A tryptophan sits on a strand of the target, a peptidase M23 domain-containing protein from Hyphomicrobiales, offering both a broad ring to lean against and a nitrogen that can donate a hydrogen bond. It belongs to a site built largely of strands, where a 66-residue minibinder is modelled to dock. The structures here are computed, as is every verdict on whether binding improves or weakens, and none has been checked by experiment.

Target sequence: MRSASLLAAVLGPLLLQPVAGHAADCPEGVARPLPVKAPIEHRFGHRLHPVIGMAVFQPNMVFRTLSGQAVVTVRGGRVEPVEAARIGRFVRIRQRDGSELRYGPLSQLRVRAGRCVAAGARLGWTTSSPFTLALRRNGEWIDPAPLLGGVR

Starting binder: MIHHFKVTDLKKEGDNVFIQLEDEHGQIVTIQTPHSEFKNVINYLERKFGEGFTYDEEMVQDILRQ

A model of the two together, with the target as the first chain:
Amino acid sequence: MRSASLLAAVLGPLLLQPVAGHAADCPEGVARPLPVKAPIEHRFGHRLHPVIGMAVFQPNMVFRTLSGQAVVTVRGGRVEPVEAARIGRFVRIRQRDGSELRYGPLSQLRVRAGRCVAAGARLGWTTSSPFTLALRRNGEWIDPAPLLGGVR
Amino acid sequence: MIHHFKVTDLKKEGDNVFIQLEDEHGQIVTIQTPHSEFKNVINYLERKFGEGFTYDEEMVQDILRQ
């Protein structure tokens, strides 16, 4: 029996190489019911867009906020690199199943990329733009509402 | 007047084209249109928003040629 066993041994050390960031999942905790204390203006789904004037699919859950409201993560996870949009910044929190919750736009971020955050941790504050929450998994937008528990 | 929409993704699936837009607030919206109407939708957005509507020309041409 030749090198086949040795090749398996070589693969063993490659599998043993530290992937600390991957193996150390962030605790997700008990989901918080809302990321911000504000009414929901629009839900995930289809609607007539008032500015475009066409039917659209809107993955964002949109909240009617005032500037400067505290925003918290609804579920714990790992902070992804900060996403800069045209007006403000978006925080993405990665879940164990590979999905990401996208929060924003925000001001004065309280989180840093690569760190774990617990459910209910402060992410930042709302801006003058309406605050949004979206959920993406495997390149697809899905309804974030079931994650929020008692949110209709 | 101050509305901006940027095409961030275009996908043709079957006979439909999905036009993903990001507005000035970072909100994402998607228009689903039959491929046969795609040019009309682009023209409509260009007419309605002028310089406030932006896209990558190559992306749009790729869809038009399908």

The binder's third strand pairs with the target backbone to backbone, joining binder Thr30 to target Phe57. Binder Gln20 and Ile28 meet the tryptophan, Trp141, while the binder's first helix covers a hydrophobic patch made of target Val51, Ile52 and Met54. Each candidate is built on the current lead and compared with it, beginning with this design.

What happens with Gln27Leu and Leu45Trp together? The candidate ranks far worse. On the third strand, Gln27 rests against target Thr132, whereas leucine lies against Asn60. On the helix, Leu45 only grazes target Ile52; tryptophan reaches target Met54, which loses its contacts with binder Ile31 and Val41. The large ring may be displacing useful packing, though the two mutations cannot be judged separately.

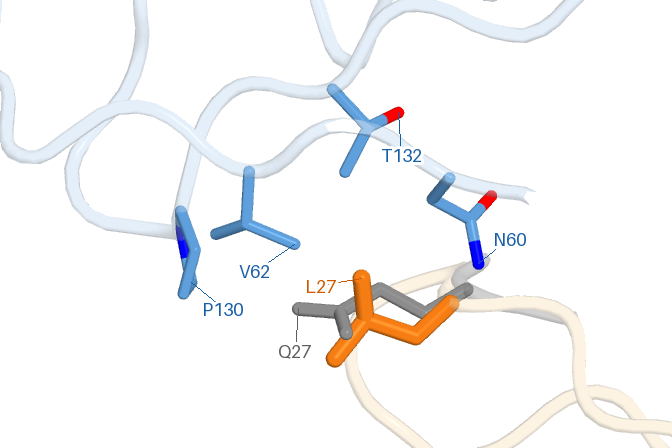
Gln27Leu near target Asn60 and Thr132, with the old side chain in gray, the new one in orange and target residues in blue. In every panel, a dashed line is a polar contact in that particular model; the text follows the consensus of the predictions, so the two can differ.

How does Gln20Glu fare on the second strand? It ranks better and becomes the current lead. Glutamate keeps glutamine's hydrogen bond to target Trp141, settles against the ring and adds a salt bridge to target Arg136. Binder Glu22 also gains a salt bridge, to target Arg102. The likely benefit is a negative charge beside an arginine, delivered with almost no change in shape.

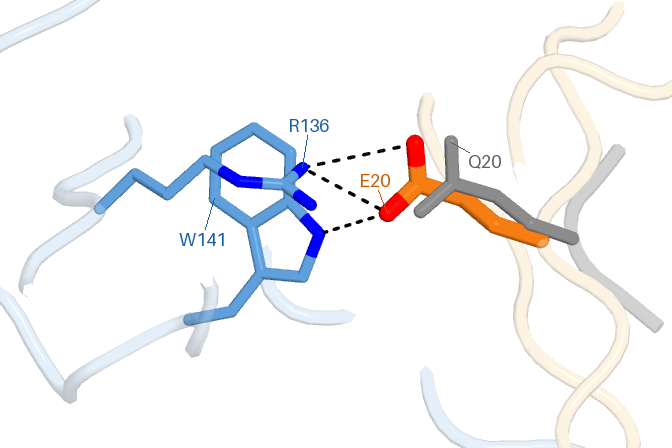
Gln20Glu with target Arg136 and Trp141.

What does Gly26Thr do at the start of the third strand? This candidate comes out behind in the prediction. Glycine's backbone hydrogen bonds to target Arg102. Threonine gives that up for contact with target Ile87, and the salt bridge between binder Glu22 and Arg102 goes too. Having no side chain, glycine may allow a backbone shape or a close approach that branched threonine cannot.

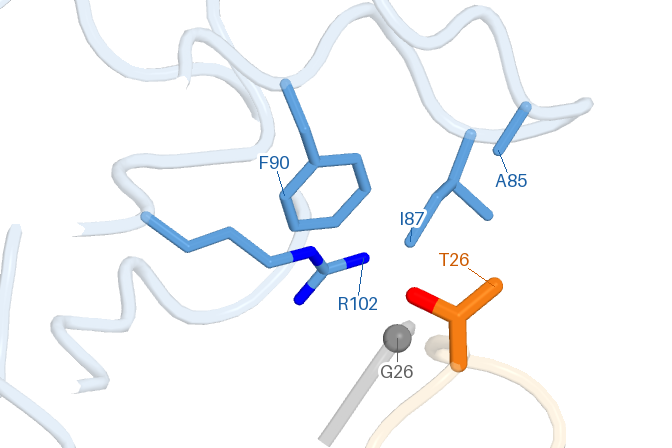
Gly26Thr beside target Ile87, Phe90 and Arg102.

Where does Leu45Tyr land? Far behind the current lead. Tyrosine makes fuller contact with target Ile52 than leucine does, but binder Val41 loses target Met54 and binder Val29 loses target His49. Val41 also loses that partner in the candidate carrying Trp45, which suggests that a bulky ring here disturbs the seating of the helix.

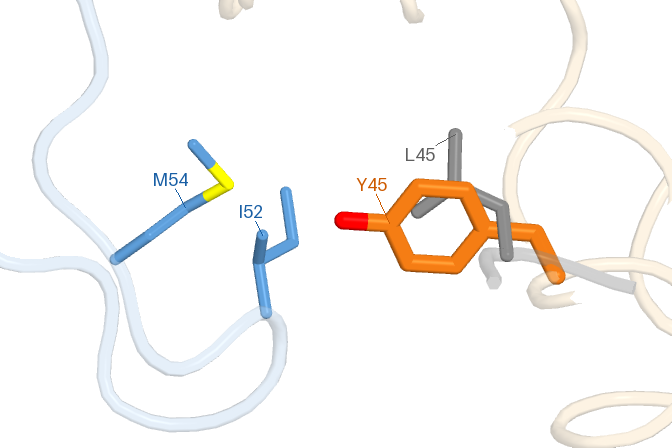
Leu45Tyr with target Ile52 and Met54.

And Phe49Ile, further along the helix? The ranking stays about the same, so the lead keeps phenylalanine. Its ring covers target Val51 and Ile52, while the smaller isoleucine just brushes Ile52. Elsewhere, binder Ile31 picks up target Val56 and binder Val41 lets go of target Met54, so the packing may simply be redistributed.

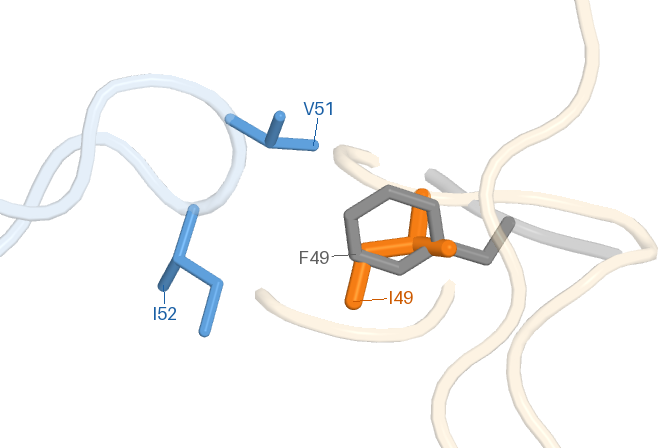
Phe49Ile next to target Val51 and Ile52.

What comes of pairing His4Tyr with Val29Tyr? The pair comes out ahead in the prediction, and both mutations are carried forward. Position 4, in a binder loop, has no steady contact with the target before or after. Position 29, on the third strand, lies against target His49, Val56 and Gln58 in both versions. An aromatic ring could cover that surface more fully than valine, but neither mutation is tested alone, so the credit stays with the pair.

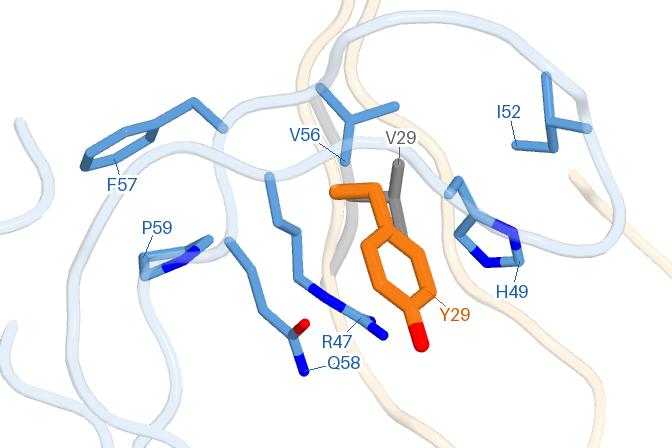
Val29Tyr among target residues including His49, Val56 and Gln58.

How do Glu20Lys and Leu21Met compare with this lead? Together they rank far worse. Lysine loses glutamate's salt bridge to target Arg136 and its contacts with Trp141, and puts a positive charge near the positive arginine. Next door on the second strand, leucine and methionine alike scarcely reach target Ile52. The charge reversal is the natural suspect, though this candidate alone cannot establish that.

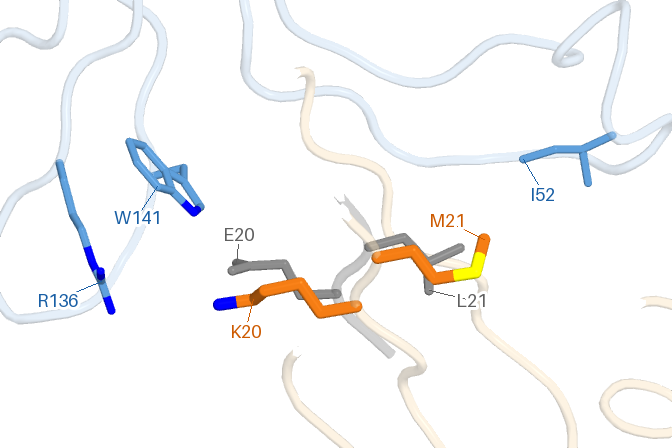
Glu20Lys and Leu21Met with target Ile52, Arg136 and Trp141.

What is the effect of Gln27Lys? The prediction puts it far behind. In the current lead, Gln27 hydrogen bonds to target Gln58 and rests against Thr132. With lysine, the binder cannot be placed on the target with any confidence, so there are no reliable new contacts to explain the result.

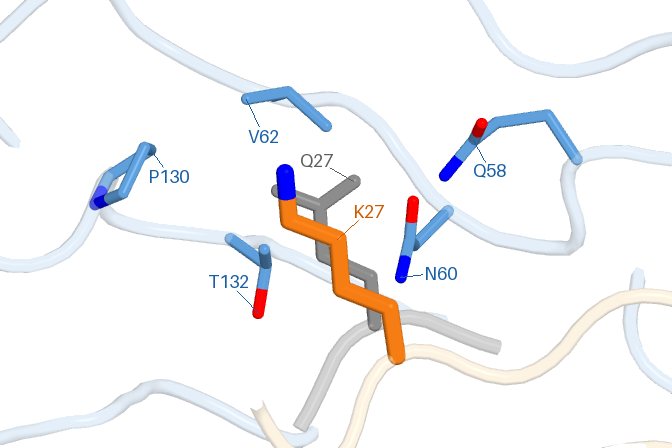
Gln27Lys with target Gln58, Asn60, Val62 and Thr132.

What about His25Tyr, in the loop leading into the third strand? It ranks worse. Histidine sits against target Ser129 and hydrogen bonds to it. Tyrosine skims target Ile87, Phe90, Pro105 and Ser129 without settling on any of them. A well-placed polar contact seems to be worth more here than glancing contacts from a longer side chain.

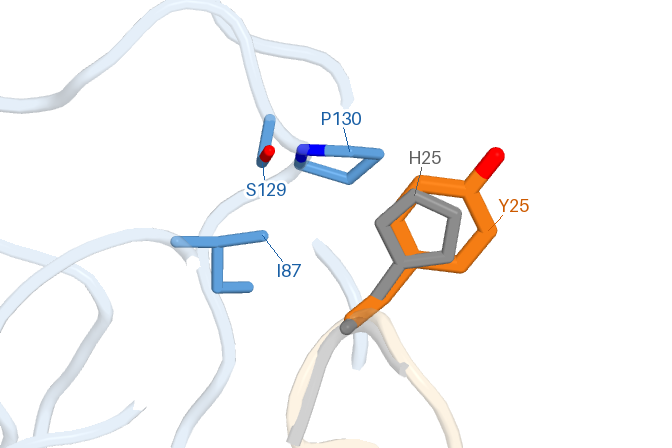
His25Tyr near target Ile87, Ser129 and Pro130.

How does a candidate with Tyr44Phe and Phe49Met do? It comes out far behind in the prediction. Tyr44 hydrogen bonds to the backbone of target Ile52 and leans on Met54, while Phe49 covers target Val51 and Ile52. Neither replacement holds a steady contact. Removing a hydroxyl and a ring together appears to loosen the helix from the hydrophobic patch, although each mutation's share is unknown.

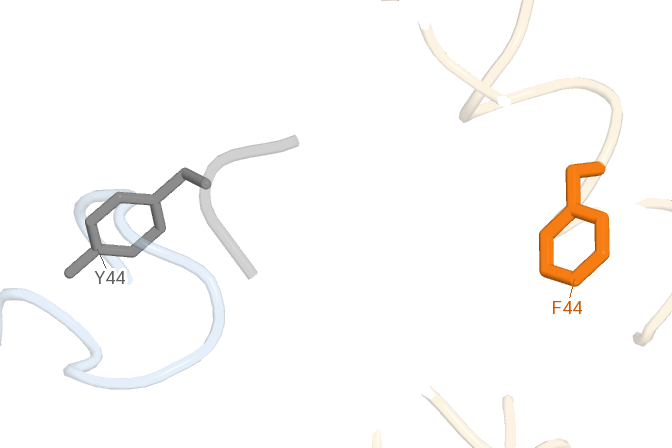
Tyr44Phe, with the old binder laid onto the new pose and no target residue close enough to be drawn.

What does Glu20Lys do by itself? It ranks far worse. The salt bridge to target Arg136 and the hydrogen bond and packing with Trp141 all disappear, and lysine finds no lasting partner. Reversing this charge is therefore enough for a large loss in predicted binding, without any help from Leu21Met.

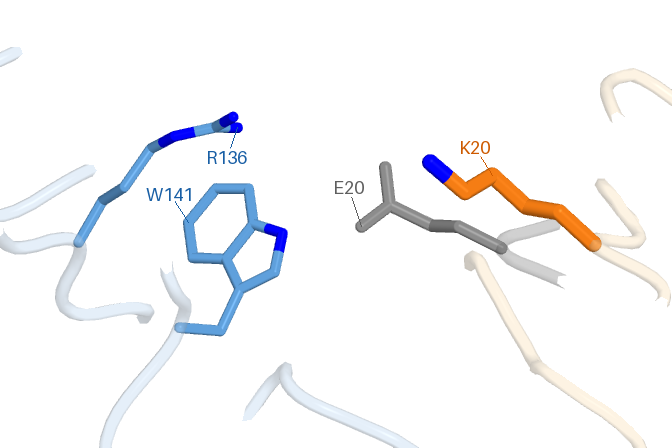
Glu20Lys alongside target Arg136 and Trp141.

Where does Tyr29Phe rank? About level with the current lead, which retains tyrosine. Phenylalanine meets the same target residues, His49, Val56 and Gln58. Since the two side chains differ only by a hydroxyl, that group seems to contribute little here.

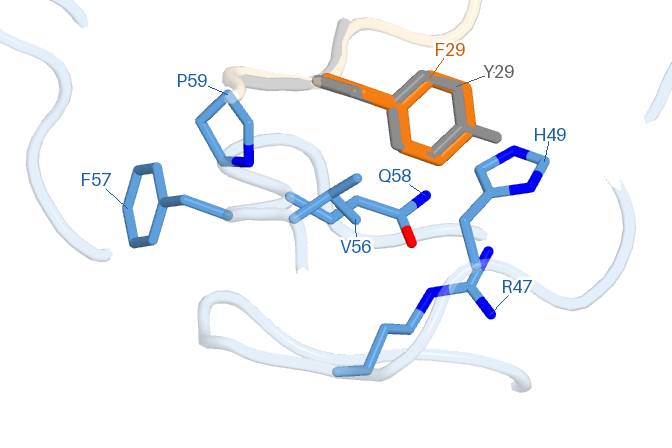
Tyr29Phe with target His49, Val56, Gln58 and their neighbours.

How does His3Phe play out in the binder's opening loop? The prediction hardly moves, and histidine stays. Either ring lies against target Val51, so making this contact more hydrophobic brings no evident advantage.

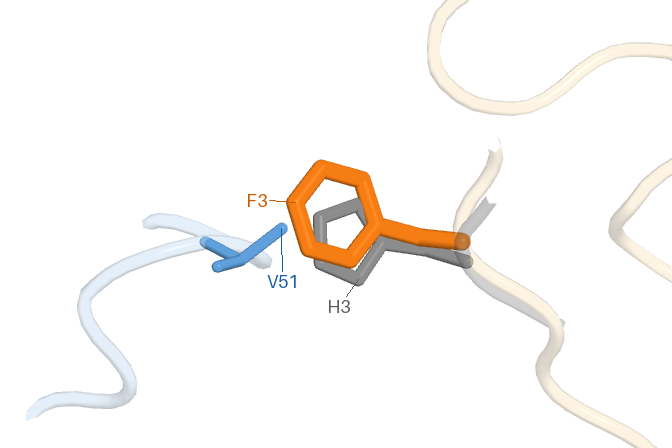
His3Phe beside target Val51.

What follows from combining Ile28Tyr and Leu45Ala? The result ranks worse. On the third strand, tyrosine keeps isoleucine's contacts with target Pro59 and Trp141 and its backbone hydrogen bond to Asn60, and also reaches Arg102. However, binder Glu20 no longer nestles against Trp141, and on the helix alanine loses leucine's faint contact with target Ile52. Crowding near the tryptophan or a gap left by alanine could be responsible.

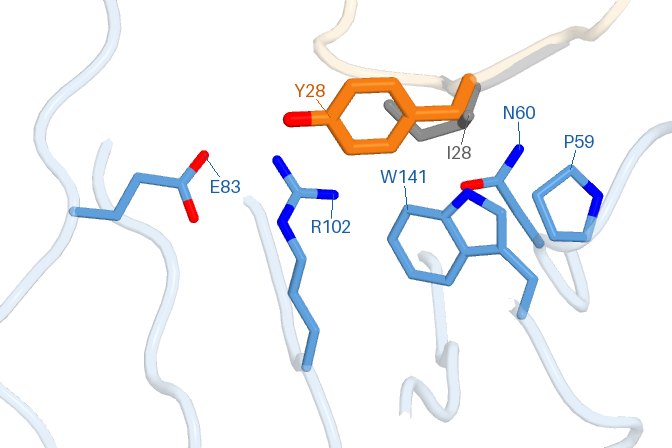
Ile28Tyr with target Pro59, Asn60, Arg102 and Trp141.

And Val41Ser, on the helix? It comes out about even and is not kept. Valine touches target Met54, while the small, polar serine has no steady target partner. This contact looks dispensable, so its loss is unlikely to be the whole explanation for the results with large rings at position 45.

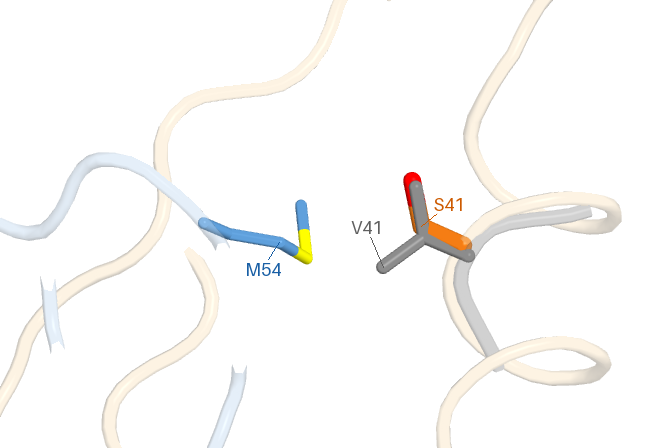
Val41Ser near target Met54.

How does Gln27Val compare? It falls behind the current lead. Valine fits against target Gln58, Asn60 and Val62, but loses glutamine's contact with Thr132 and cannot make its side-chain hydrogen bond to Gln58. Taken with the leucine and lysine candidates, this suggests that the largely polar surface prefers a neutral hydrogen-bonding partner.

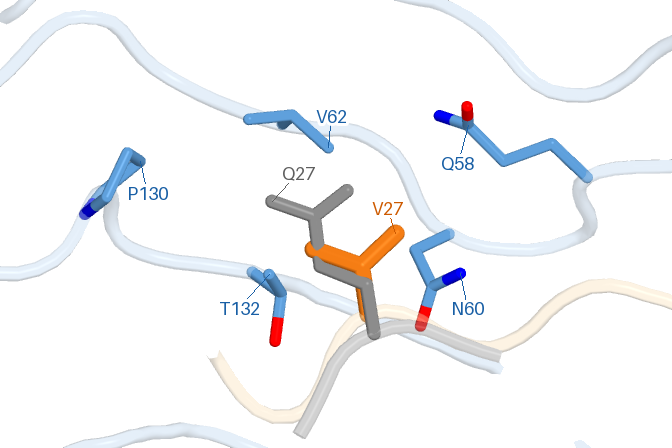
Gln27Val among target Gln58, Asn60, Val62 and Thr132.

What happens with Thr30Ile, where the binder and target strands pair? This candidate ranks better and takes over as the current lead. Both residues make the backbone hydrogen bond with target Phe57 and lie against it, so the contacts alone do not explain the gain. Plausibly, isoleucine keeps the branched shape that suits a strand while offering the phenyl ring more hydrophobic surface.

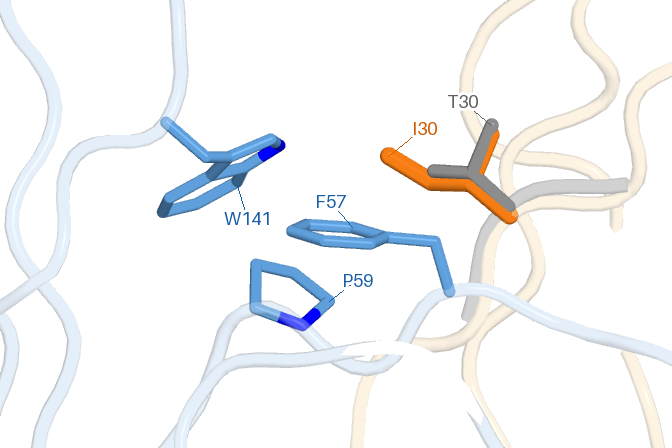
Thr30Ile with target Phe57, Pro59 and Trp141.

What does Tyr44Trp do on the helix? It ranks about the same, and tyrosine remains. Tryptophan gives up the hydrogen bond to the backbone of target Ile52 but lies across both Ile52 and Met54. Broader packing may make up for the lost bond, which therefore does not appear essential.

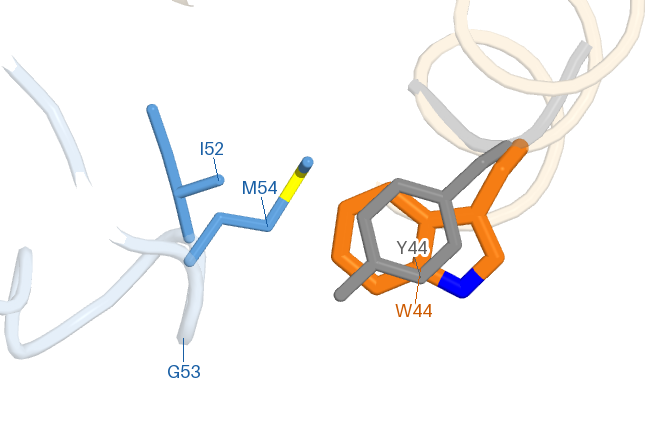
Tyr44Trp beside target Ile52, Gly53 and Met54.

The best design overall is the Thr30Ile candidate, which also carries His4Tyr, Gln20Glu and Val29Tyr. It ranks far better than the starting binder, and its interface is predicted with confidence.

Final binder: MIHYFKVTDLKKEGDNVFIELEDEHGQIYIIQTPHSEFKNVINYLERKFGEGFTYDEEMVQDILRQ

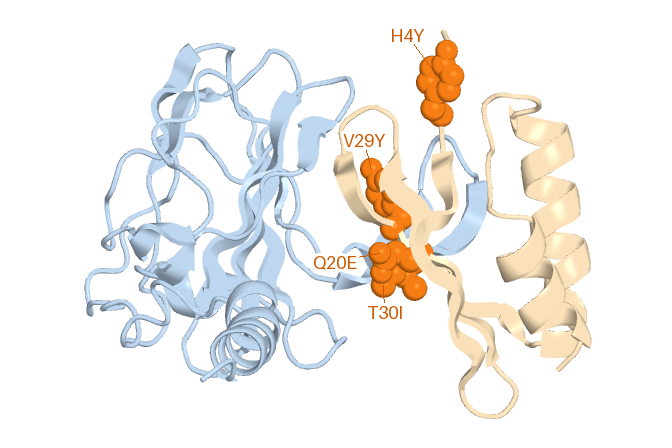
The whole final complex, with the target in pale blue, the binder in pale orange and the side chains that differ from the start as orange spheres.

Against this target, the predictions favor a binder anchored by its third strand, with backbone hydrogen bonds from positions 26, 28 and 30 to target Arg102, Asn60 and Phe57. Along that strand they prefer glycine to threonine at 26, glutamine to lysine or valine at 27, and isoleucine to threonine at 30. Isoleucine serves at 28 against target Pro59 and Trp141, and tyrosine and phenylalanine do about equally well at 29.

Around the strand, the predictions favor matched polar partners. Binder Glu20 engages target Arg136 and Trp141, binder Glu22 pairs with target Arg102, and binder His25 hydrogen bonds to target Ser129. A positive charge at 20 is the clearest thing to avoid, and tyrosine at 25 also sets the design back.

Over target Val51, Ile52 and Met54, there is more freedom. The binder's helix accepts tyrosine or tryptophan at 44, phenylalanine or isoleucine at 49, and even serine at 41, when changed one at a time. The predictions still favor keeping that patch covered, avoiding the combination of Phe44 and Met49, and leaving a modest leucine at 45 in preference to a large aromatic ring.